The target is a YdhG-like domain-containing protein.

Target sequence: MSSKKVDEFLEKLEHPLKEEMMALRDTIMKVHSEITEDVKWGGPSFYYKGDIATFSLRVKDTLTLVFHQAEGLTSGSVLEPASKGKAYAKFKSLDEVEAKSKELQAVIKQWIQLRDKS

Starting nanobody, numbered sequentially along the chain: EVQLVESGGGVVQPGGSLRLSCAASGFHPRYPVLYWYRQAAGIERELIARIKYRNKTSYVDSVKGRFTISRDNSENTMYLQMNSLRAEDTGLYYCAKDSWNRATGKYENIWGQGTLVTVSS

Structure prediction before any mutation:
């Protein structure tokens, strides 16, 4: 799992929300020193005792963070439920990243707590 | 709207120093690739320094060891520290930002208006 791979991916990326992705990456990685990152499924992906979430880059006007196993995660408005136990967090601007940052971190803290109990 | 405003140019003796500033608005300077270019009379703009995400820097050979690019995210400002200035460094100095162009679907530079540096005795 390599921050170098994520750095290289971001350097080459042609996406209008690249700066927002960099901000989210920093926000997520600050939550816990044992969170690791890699490039999986065509996007930066975050791991703590299981895959937390991966960026989806299919849509140019919206940055989607796909939570792979959202069962047991509770959030105000930051997570939108999806099929098969997944959930999405969506961002359209850096202002929105900043506004949702604390709630996103709370979700990741919940994930860590759940994974630490198992 | 992205805007870049250069300042700090002036007249300096050979061997002297200047610090250029690039005040940024309409974006957070921490994340994008930012550049300094210069243009001597009758010549195309020349890339001289680059700062990338996480402050990775690179320079052209003619300024290595004399010029340092940096940024201060708290003040939304990028800098170029120029030491050991030479007559050949005379020119207009521009800052630039690599910015998404929706019409072309690519990142392309947005430019400041430039600040003049004159190195003469």
């Amino acid at each position: 799992m390599s921050s170098k791979k994520v750095d290289e991916f971001l350097e080459k990326l042609e996406h209008p929300l690249k700066e927002e992705m960099m901000a989210l990456r920093d926000t997520i990685m600050k939550v816990h020193s044992e969170i690791t990152e890699d490039v999986k499924w065509g996007g930066p992906s975050f791991y703590y005792k299981g895959d937390i979430a991966t960026f989806s880059l299919r849509v140019k006007d919206t940055l989607t963070l796909v939570f792979h196993q959202a069962e047991g995660l509770t959030s105000g408005s930051v997570l939108e439920p999806a099929s098969k136990g997944k959930a999405y967090a969506k961002f359209k601007s850096l202002d929105e990243v900043e506004a949702k940052s604390k709630e996103l971190q709370a979700v990741i803290k919940q994930w860590i707590q759940l994974r630490d109990k198992s | 709207e992205v805007q870049l405003v250069e300042s700090g140019g002036g007249v300096v003796q050979p061997g002297g120093s200047l610090r250029l500033s690039c005040a940024a608005s309409g974006f957070h300077p921490r994340y994008p690739v930012l550049y300094w270019y210069r243009q001597a009379a009758g010549i195309e703009r020349e890339l001289i320094a680059r700062i990338k995400y996480r402050n990775k820097t690179s320079y052209v050979d003619s300024v290595k060891g004399r010029f340092t690019i940096s940024r201060d995210n708290s003040e939304n400002t990028m800098y170029l520290q120029m030491n050991s200035l030479r007559a050949e460094d005379t020119g207009l100095y521009y800052c630039a930002k690599d910015s998404w162009n929706r019409a072309t679907g690519k990142y392309e530079n947005i430019w400041g208006q430039g600040t003049l540096v004159t190195v003469s005795s």

The structures and binding effects described here, however plausible, are computed predictions and have not been measured.

The R54→S variant is predicted to be strongly affinity-reducing. In the starting design, R54 of CDR2 forms a salt bridge with target D26 while lying close to the like-charged target R25. Serine would relieve that repulsion, but it is short and uncharged, and the variant cannot be placed reliably on the target. The bridge is probably worth more than the repulsion costs.

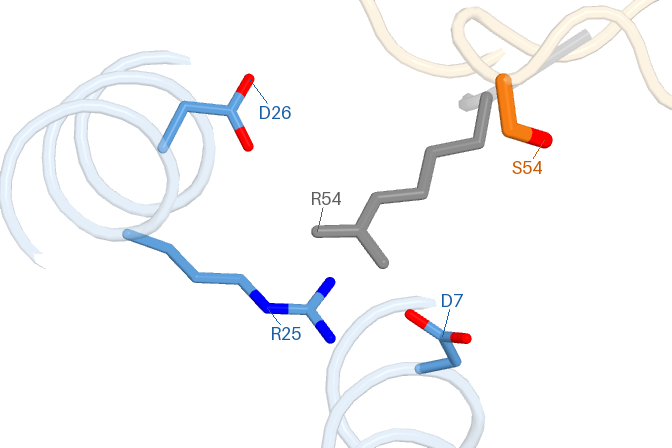
R54→S laid onto the starting design's pose near target D7, R25 and D26, with the old side chain gray, the new one orange and target residues blue. These views use one predicted model apiece and draw its polar contacts as dashes; the text follows the consensus of the predictions, so the two can differ.

The complex bearing F27→P/R30→I/Y107→R is predicted to be far looser than that of the parent, the best design so far. In the parent's CDR1, F27 has no consistent target contact and R30 pairs with target D26. In CDR3, Y107 lies against target E14, H15 and K18 and hydrogen-bonds to the first two. The variant has no dependable pose. Losing the tyrosine is a plausible cause, but its effect cannot be separated from those of the CDR1 changes.

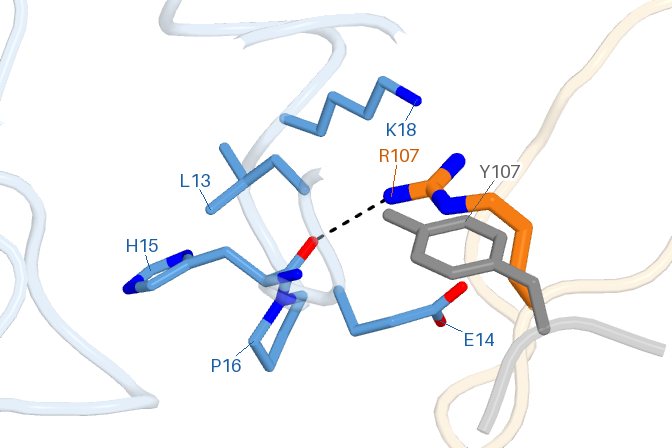
Y107→R beside target L13, E14, H15, P16 and K18.

Against the target, the R30→Q form is predicted to perform better than the parent. This CDR1 position gives up its salt bridge with target D26, and glutamine finds no lasting contact in exchange, so the contacts do not explain the gain. Binder Y53 and R54 already engage that aspartate, which may make another arginine dispensable. R30→Q is carried forward.

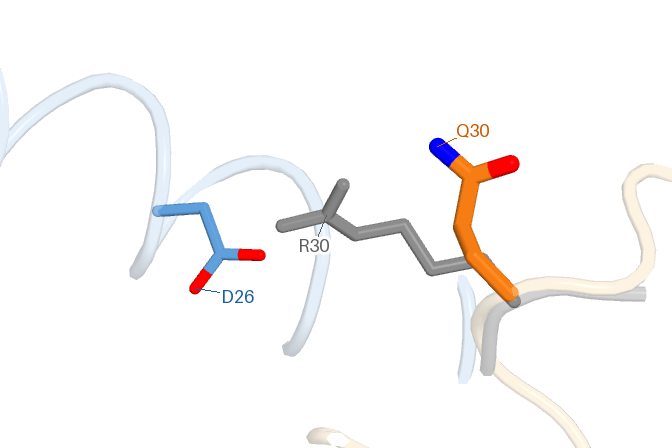
R30→Q near target D26.

Under K97→T, the computed affinity moves sharply downward. K97, at the base of CDR3, forms a salt bridge with target E19. Threonine has neither the charge nor the reach to replace it, and no convincing binding mode emerges. Because the change is made alone, it suggests that this ion pair is an anchor of the interface.

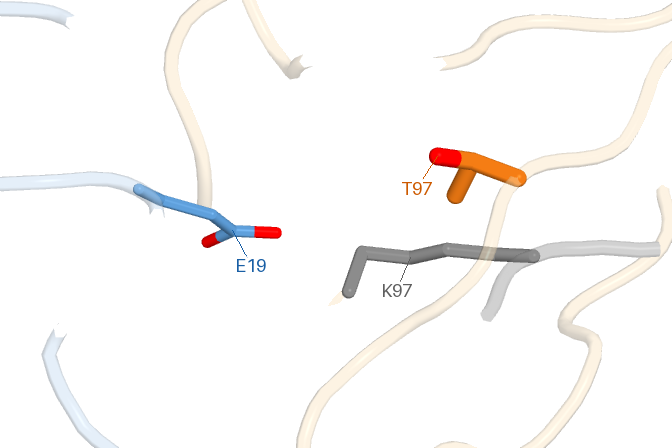
K97→T near target E19.

With Y107→H, the modelled binder appears to hold the target much less tightly. In the current parent, the tyrosine hydrogen-bonds to the backbone of target H15 and rests against target H15 and K18. Histidine only touches target E14. An aromatic ring alone seems insufficient, perhaps because the backbone bond needs the length and hydroxyl of tyrosine.

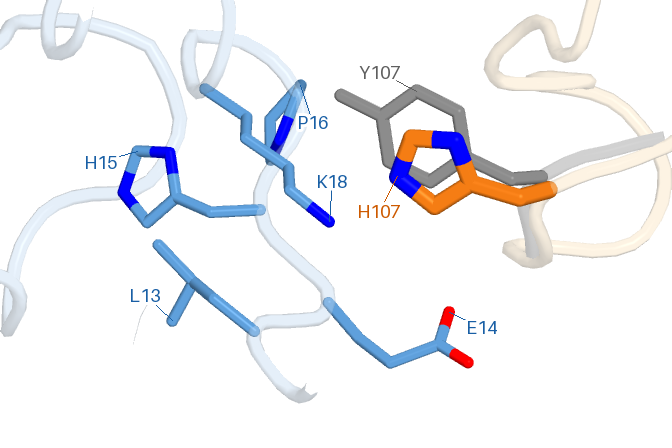
Y107→H beside target E14, H15, P16 and K18.

The Y53→R variant is classed by prediction as strongly affinity-reducing. Y53 of CDR2 sits against target M22 and D26, hydrogen-bonding to the backbone of the methionine and to the aspartate. With arginine, the binder's placement becomes uncertain. Arginine could in principle pair with the aspartate, but it removes a fitted ring and may crowd positive charge beside binder R54 and target R25.

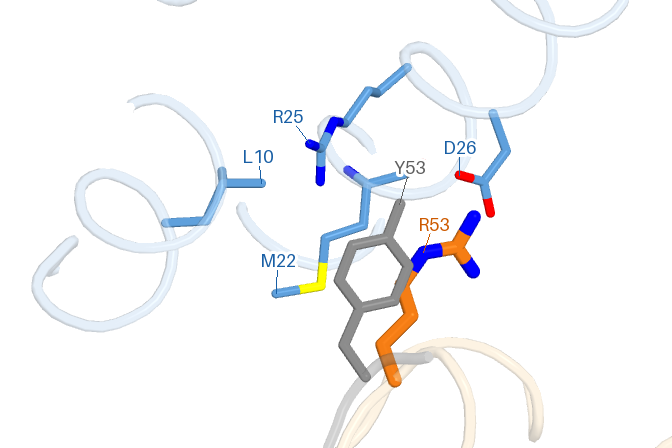
Y53→R laid onto the parent's pose, with target L10, M22, R25 and D26.

The binder bearing Y31→I/Y107→Q is expected to form a far looser complex than the parent does. Y31 of CDR1 covers target E19, M22, A23 and L94, a largely nonpolar patch suited to a broad ring, while Y107 holds target H15 and K18. With both tyrosines replaced, no trustworthy pose is found. Position 107 has already proved sensitive, so the separate cost of Y31→I remains unknown.

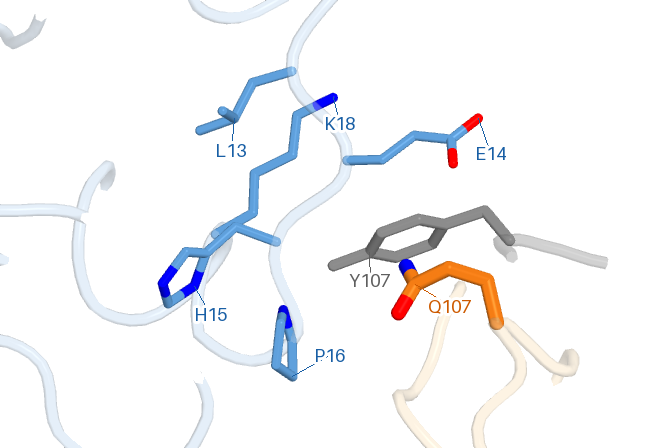
Y107→Q beside target E14, H15, P16 and K18.

The K52→P/Y53→R/K97→R form is predicted to perform far worse than the parent. The parent's lysines form salt bridges, K52 of CDR2 with target E11 and K97 with target E19, and its Y53 engages target M22 and D26. The variant's pose is too uncertain to show new contacts. Y53→R is damaging enough alone to account for the result, so this does not settle whether arginine can serve at 97 or proline at 52.

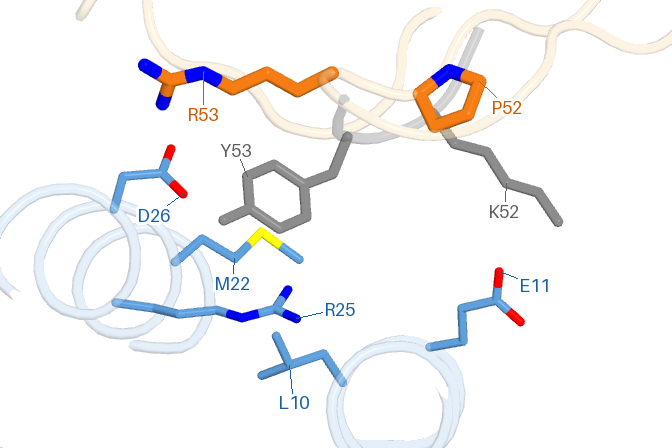
Y53→R and K52→P laid onto the parent's pose, with target L10, E11, M22, R25 and D26.

Under W100→H, the predicted affinity falls steeply. W100 of CDR3 lies across the target loop formed by E14, H15 and P16, and the histidine variant has no well-defined placement. Large aromatic faces pack well against proline, and the smaller, more polar imidazole probably covers too little of this loop.

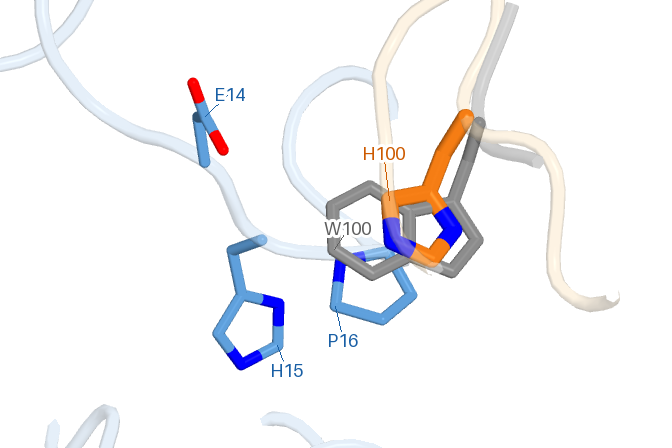
W100→H at target E14, H15 and P16.

With P32→A, the binder is predicted to hold the target about as tightly as before. P32 of CDR1 leans on target E19, whereas alanine only grazes it. That contact seems to contribute little in this background. The parent stays as it is, with R30→Q its only change.

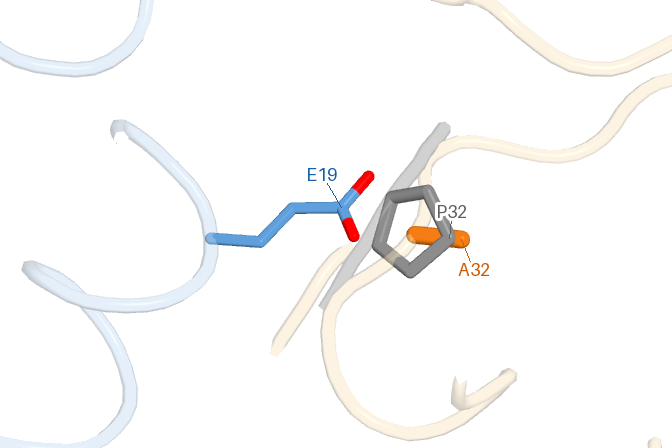
P32→A next to target E19.

The H28→R/P32→A/W100→Y variant is predicted to be affinity-enhancing. In CDR1, H28 touches target L94 and hydrogen-bonds to target E98. Arginine keeps the leucine contact and forms salt bridges with target D95 and E98. A32 again only brushes target E19, and Y100 covers the same loop residues as the tryptophan. Elsewhere, binder R102 gains contact with target P16, while binder Y107 loses its packing against target H15 and K18. The new salt bridges are an attractive explanation, though no variant isolates them. All three changes pass into the parent.

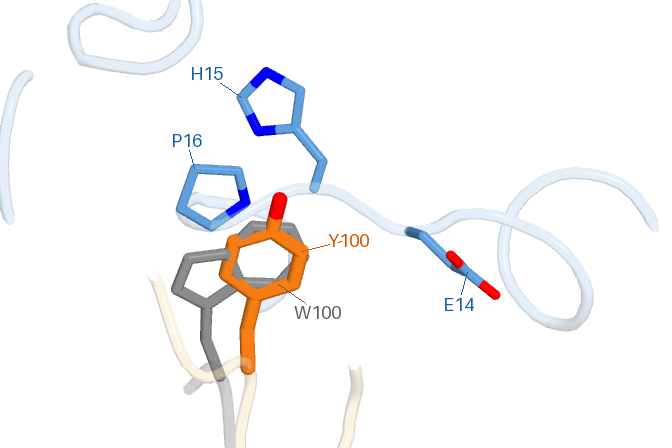
W100→Y at target E14, H15 and P16.

The complex bearing A32→P/V33→T is expected to be tighter than the parent's. Proline restores the fuller contact with target E19, while the neighbouring CDR1 position 33 has no persistent target contact as either valine or threonine. Since exchanging proline for alanine was neutral earlier, the contacts do not readily explain the gain. Threonine may influence the loop's shape, alone or together with proline. Both changes are kept.

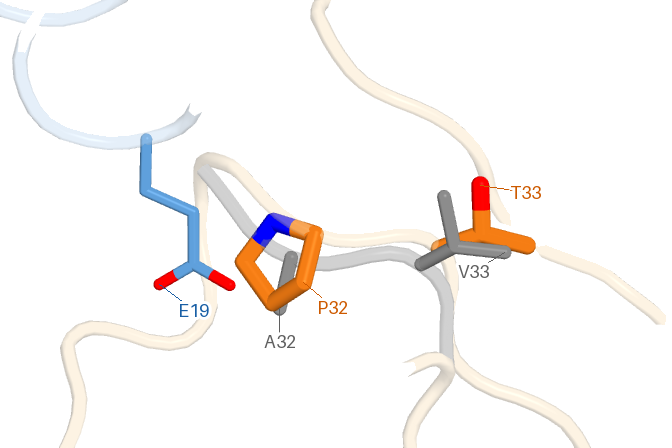
A32→P/V33→T near target E19.

Against the target, the R28→K/Y53→E form is computed to perform far worse than the parent. It yields no reliable pose. Lysine preserves the positive charge that R28 presents to target D95 and E98, though with a shorter reach. Glutamate removes the Y53 ring from target M22 and would put a negative charge beside target D26. That makes Y53→E the likelier cause, although neither change is tested alone.

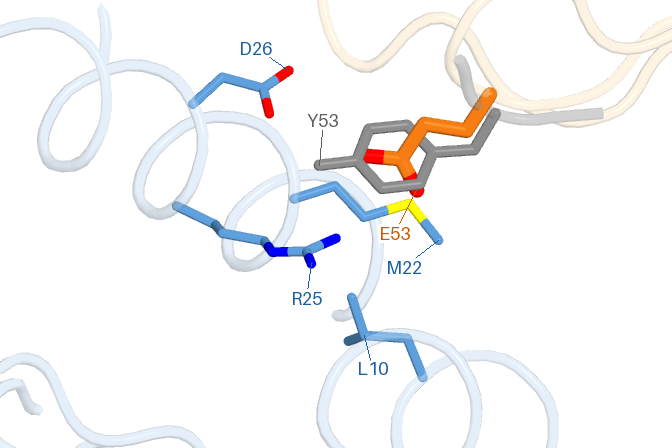
Y53→E laid onto the parent's pose, with target L10, M22, R25 and D26.

Under R102→L, the modelled affinity drops a long way. R102 of CDR3 rests against target P16, whereas leucine makes no stable contact and the binder shifts on the target. One packing contact hardly explains so large a loss. The arginine's charge may also suit the acidic surroundings, although it forms no salt bridge in the parent.

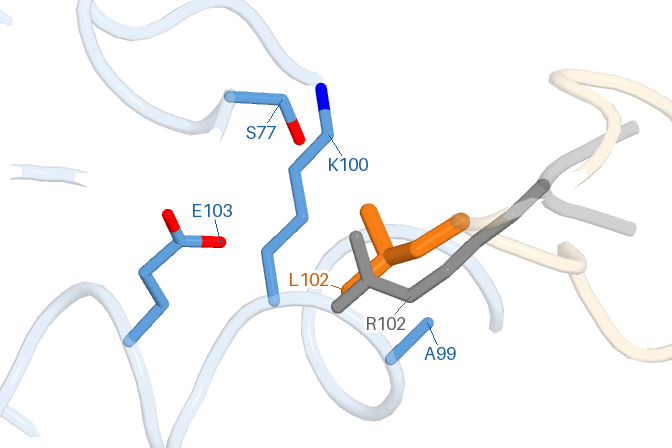
R102→L with the parent laid onto the variant's pose, showing target S77, A99, K100 and E103.

With Y53→R/Y100→F/K106→S, the binder is predicted to bind much less tightly. In the parent, Y53 holds target M22 and D26, Y100 covers the target's E14 to P16 loop, and K106 of CDR3 forms a salt bridge with target E14. The variant docks differently: R53 reaches target E20 and the backbone of target P16, F100 lies on target D95, E96, A99 and K100, and S106 has no regular partner. These contacts probably reflect loss of the original fit. With Y53→R present, the other two changes cannot be judged individually.

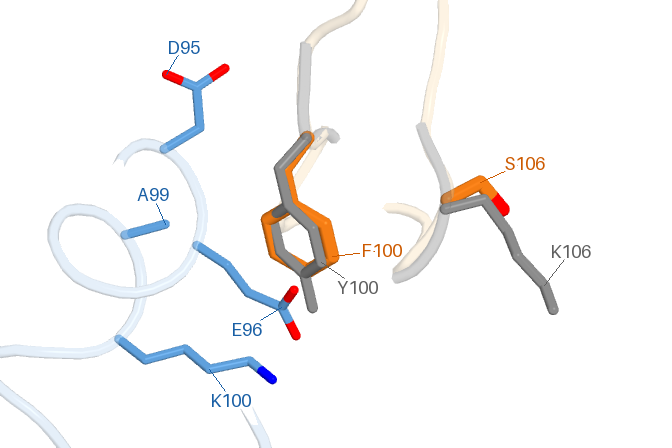
Y100→F and K106→S with the parent laid onto the variant's pose, showing target D95, E96, A99 and K100.

The Y53→R/R54→Q variant is classed as affinity-reducing in the prediction. R53 still lies against target M22 and D26 and forms salt bridges with target D7 and D26, but it loses the tyrosine's bond to the M22 backbone and presses against the like-charged target R25. Q54 only skims target D26, where R54 made a salt bridge. Binder Y107 regains a backbone hydrogen bond to target E14 and contact with target K18. The loss is milder than for Y53→R alone, possibly because adjacent arginines are avoided, although the two variants have different parents.

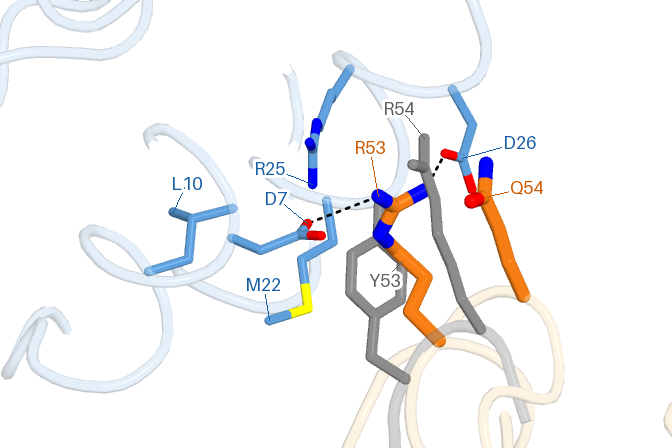
Y53→R/R54→Q among target D7, L10, M22, R25 and D26.

The complex bearing R28→T/P32→A is predicted to be looser than the parent's. Threonine loses the salt bridges to target D95 and E98 and scarcely reaches target L94, which also slips away from binder Y31. Alanine again thins the contact with target E19. The earlier neutrality of P32→A points toward position 28 as the cause, but proline may matter more now that T33 is beside it.

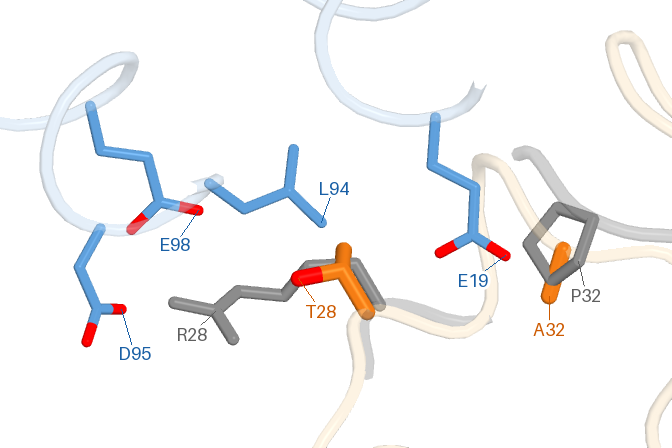
R28→T/P32→A with target E19, L94, D95 and E98.

The best design overall carries H28→R/R30→Q/V33→T/W100→Y, with its original proline at position 32. Its interface is modelled with confidence, and it is predicted to bind far better than the starting nanobody.

Final sequence: EVQLVESGGGVVQPGGSLRLSCAASGFRPQYPTLYWYRQAAGIERELIARIKYRNKTSYVDSVKGRFTISRDNSENTMYLQMNSLRAEDTGLYYCAKDSYNRATGKYENIWGQGTLVTVSS

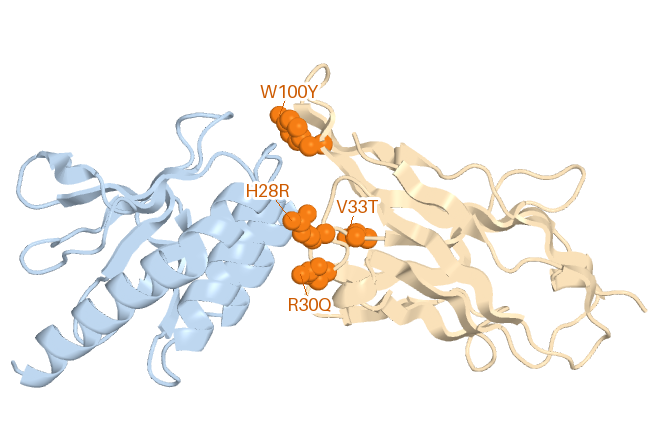
The whole final complex, with the target pale blue, the binder pale orange and the side chains that differ from the start as orange spheres.

The predictions favor a binder that meets this target's acidic residues with long, positively charged side chains. Binder R54 against target D26 and binder K97 against target E19 have the clearest support, since replacing either alone is very costly. Arginine at binder 28 suits target D95 and E98, though that evidence comes from combined changes. Binder K52, K56 and K106 pair with target E11, D7 and E14 respectively, but their individual worth is untested. Binder R102, beside target P16, is strongly preferred over leucine.

Among those charges, the predictions favor large aromatic rings. Tyrosine at binder 53 supplies both packing and hydrogen bonds at target M22 and D26, and tyrosine at binder 107 reaches the backbone of target H15. Binder 100 accepts tyrosine or tryptophan over the target's E14 to P16 loop. Binder Y31 covers the patch around target M22, A23 and L94, although it is never changed alone, and the favored pair following it is P32 with T33.

The predictions disfavor histidine at binder 100 or 107, a charged residue at 53, and short neutral residues in place of the anchoring arginines and lysines. They also do not reward every salt bridge: glutamine is preferred to a bridging arginine at binder 30, so extra positive charge around target R25 and D26, beyond binder R54, is best avoided.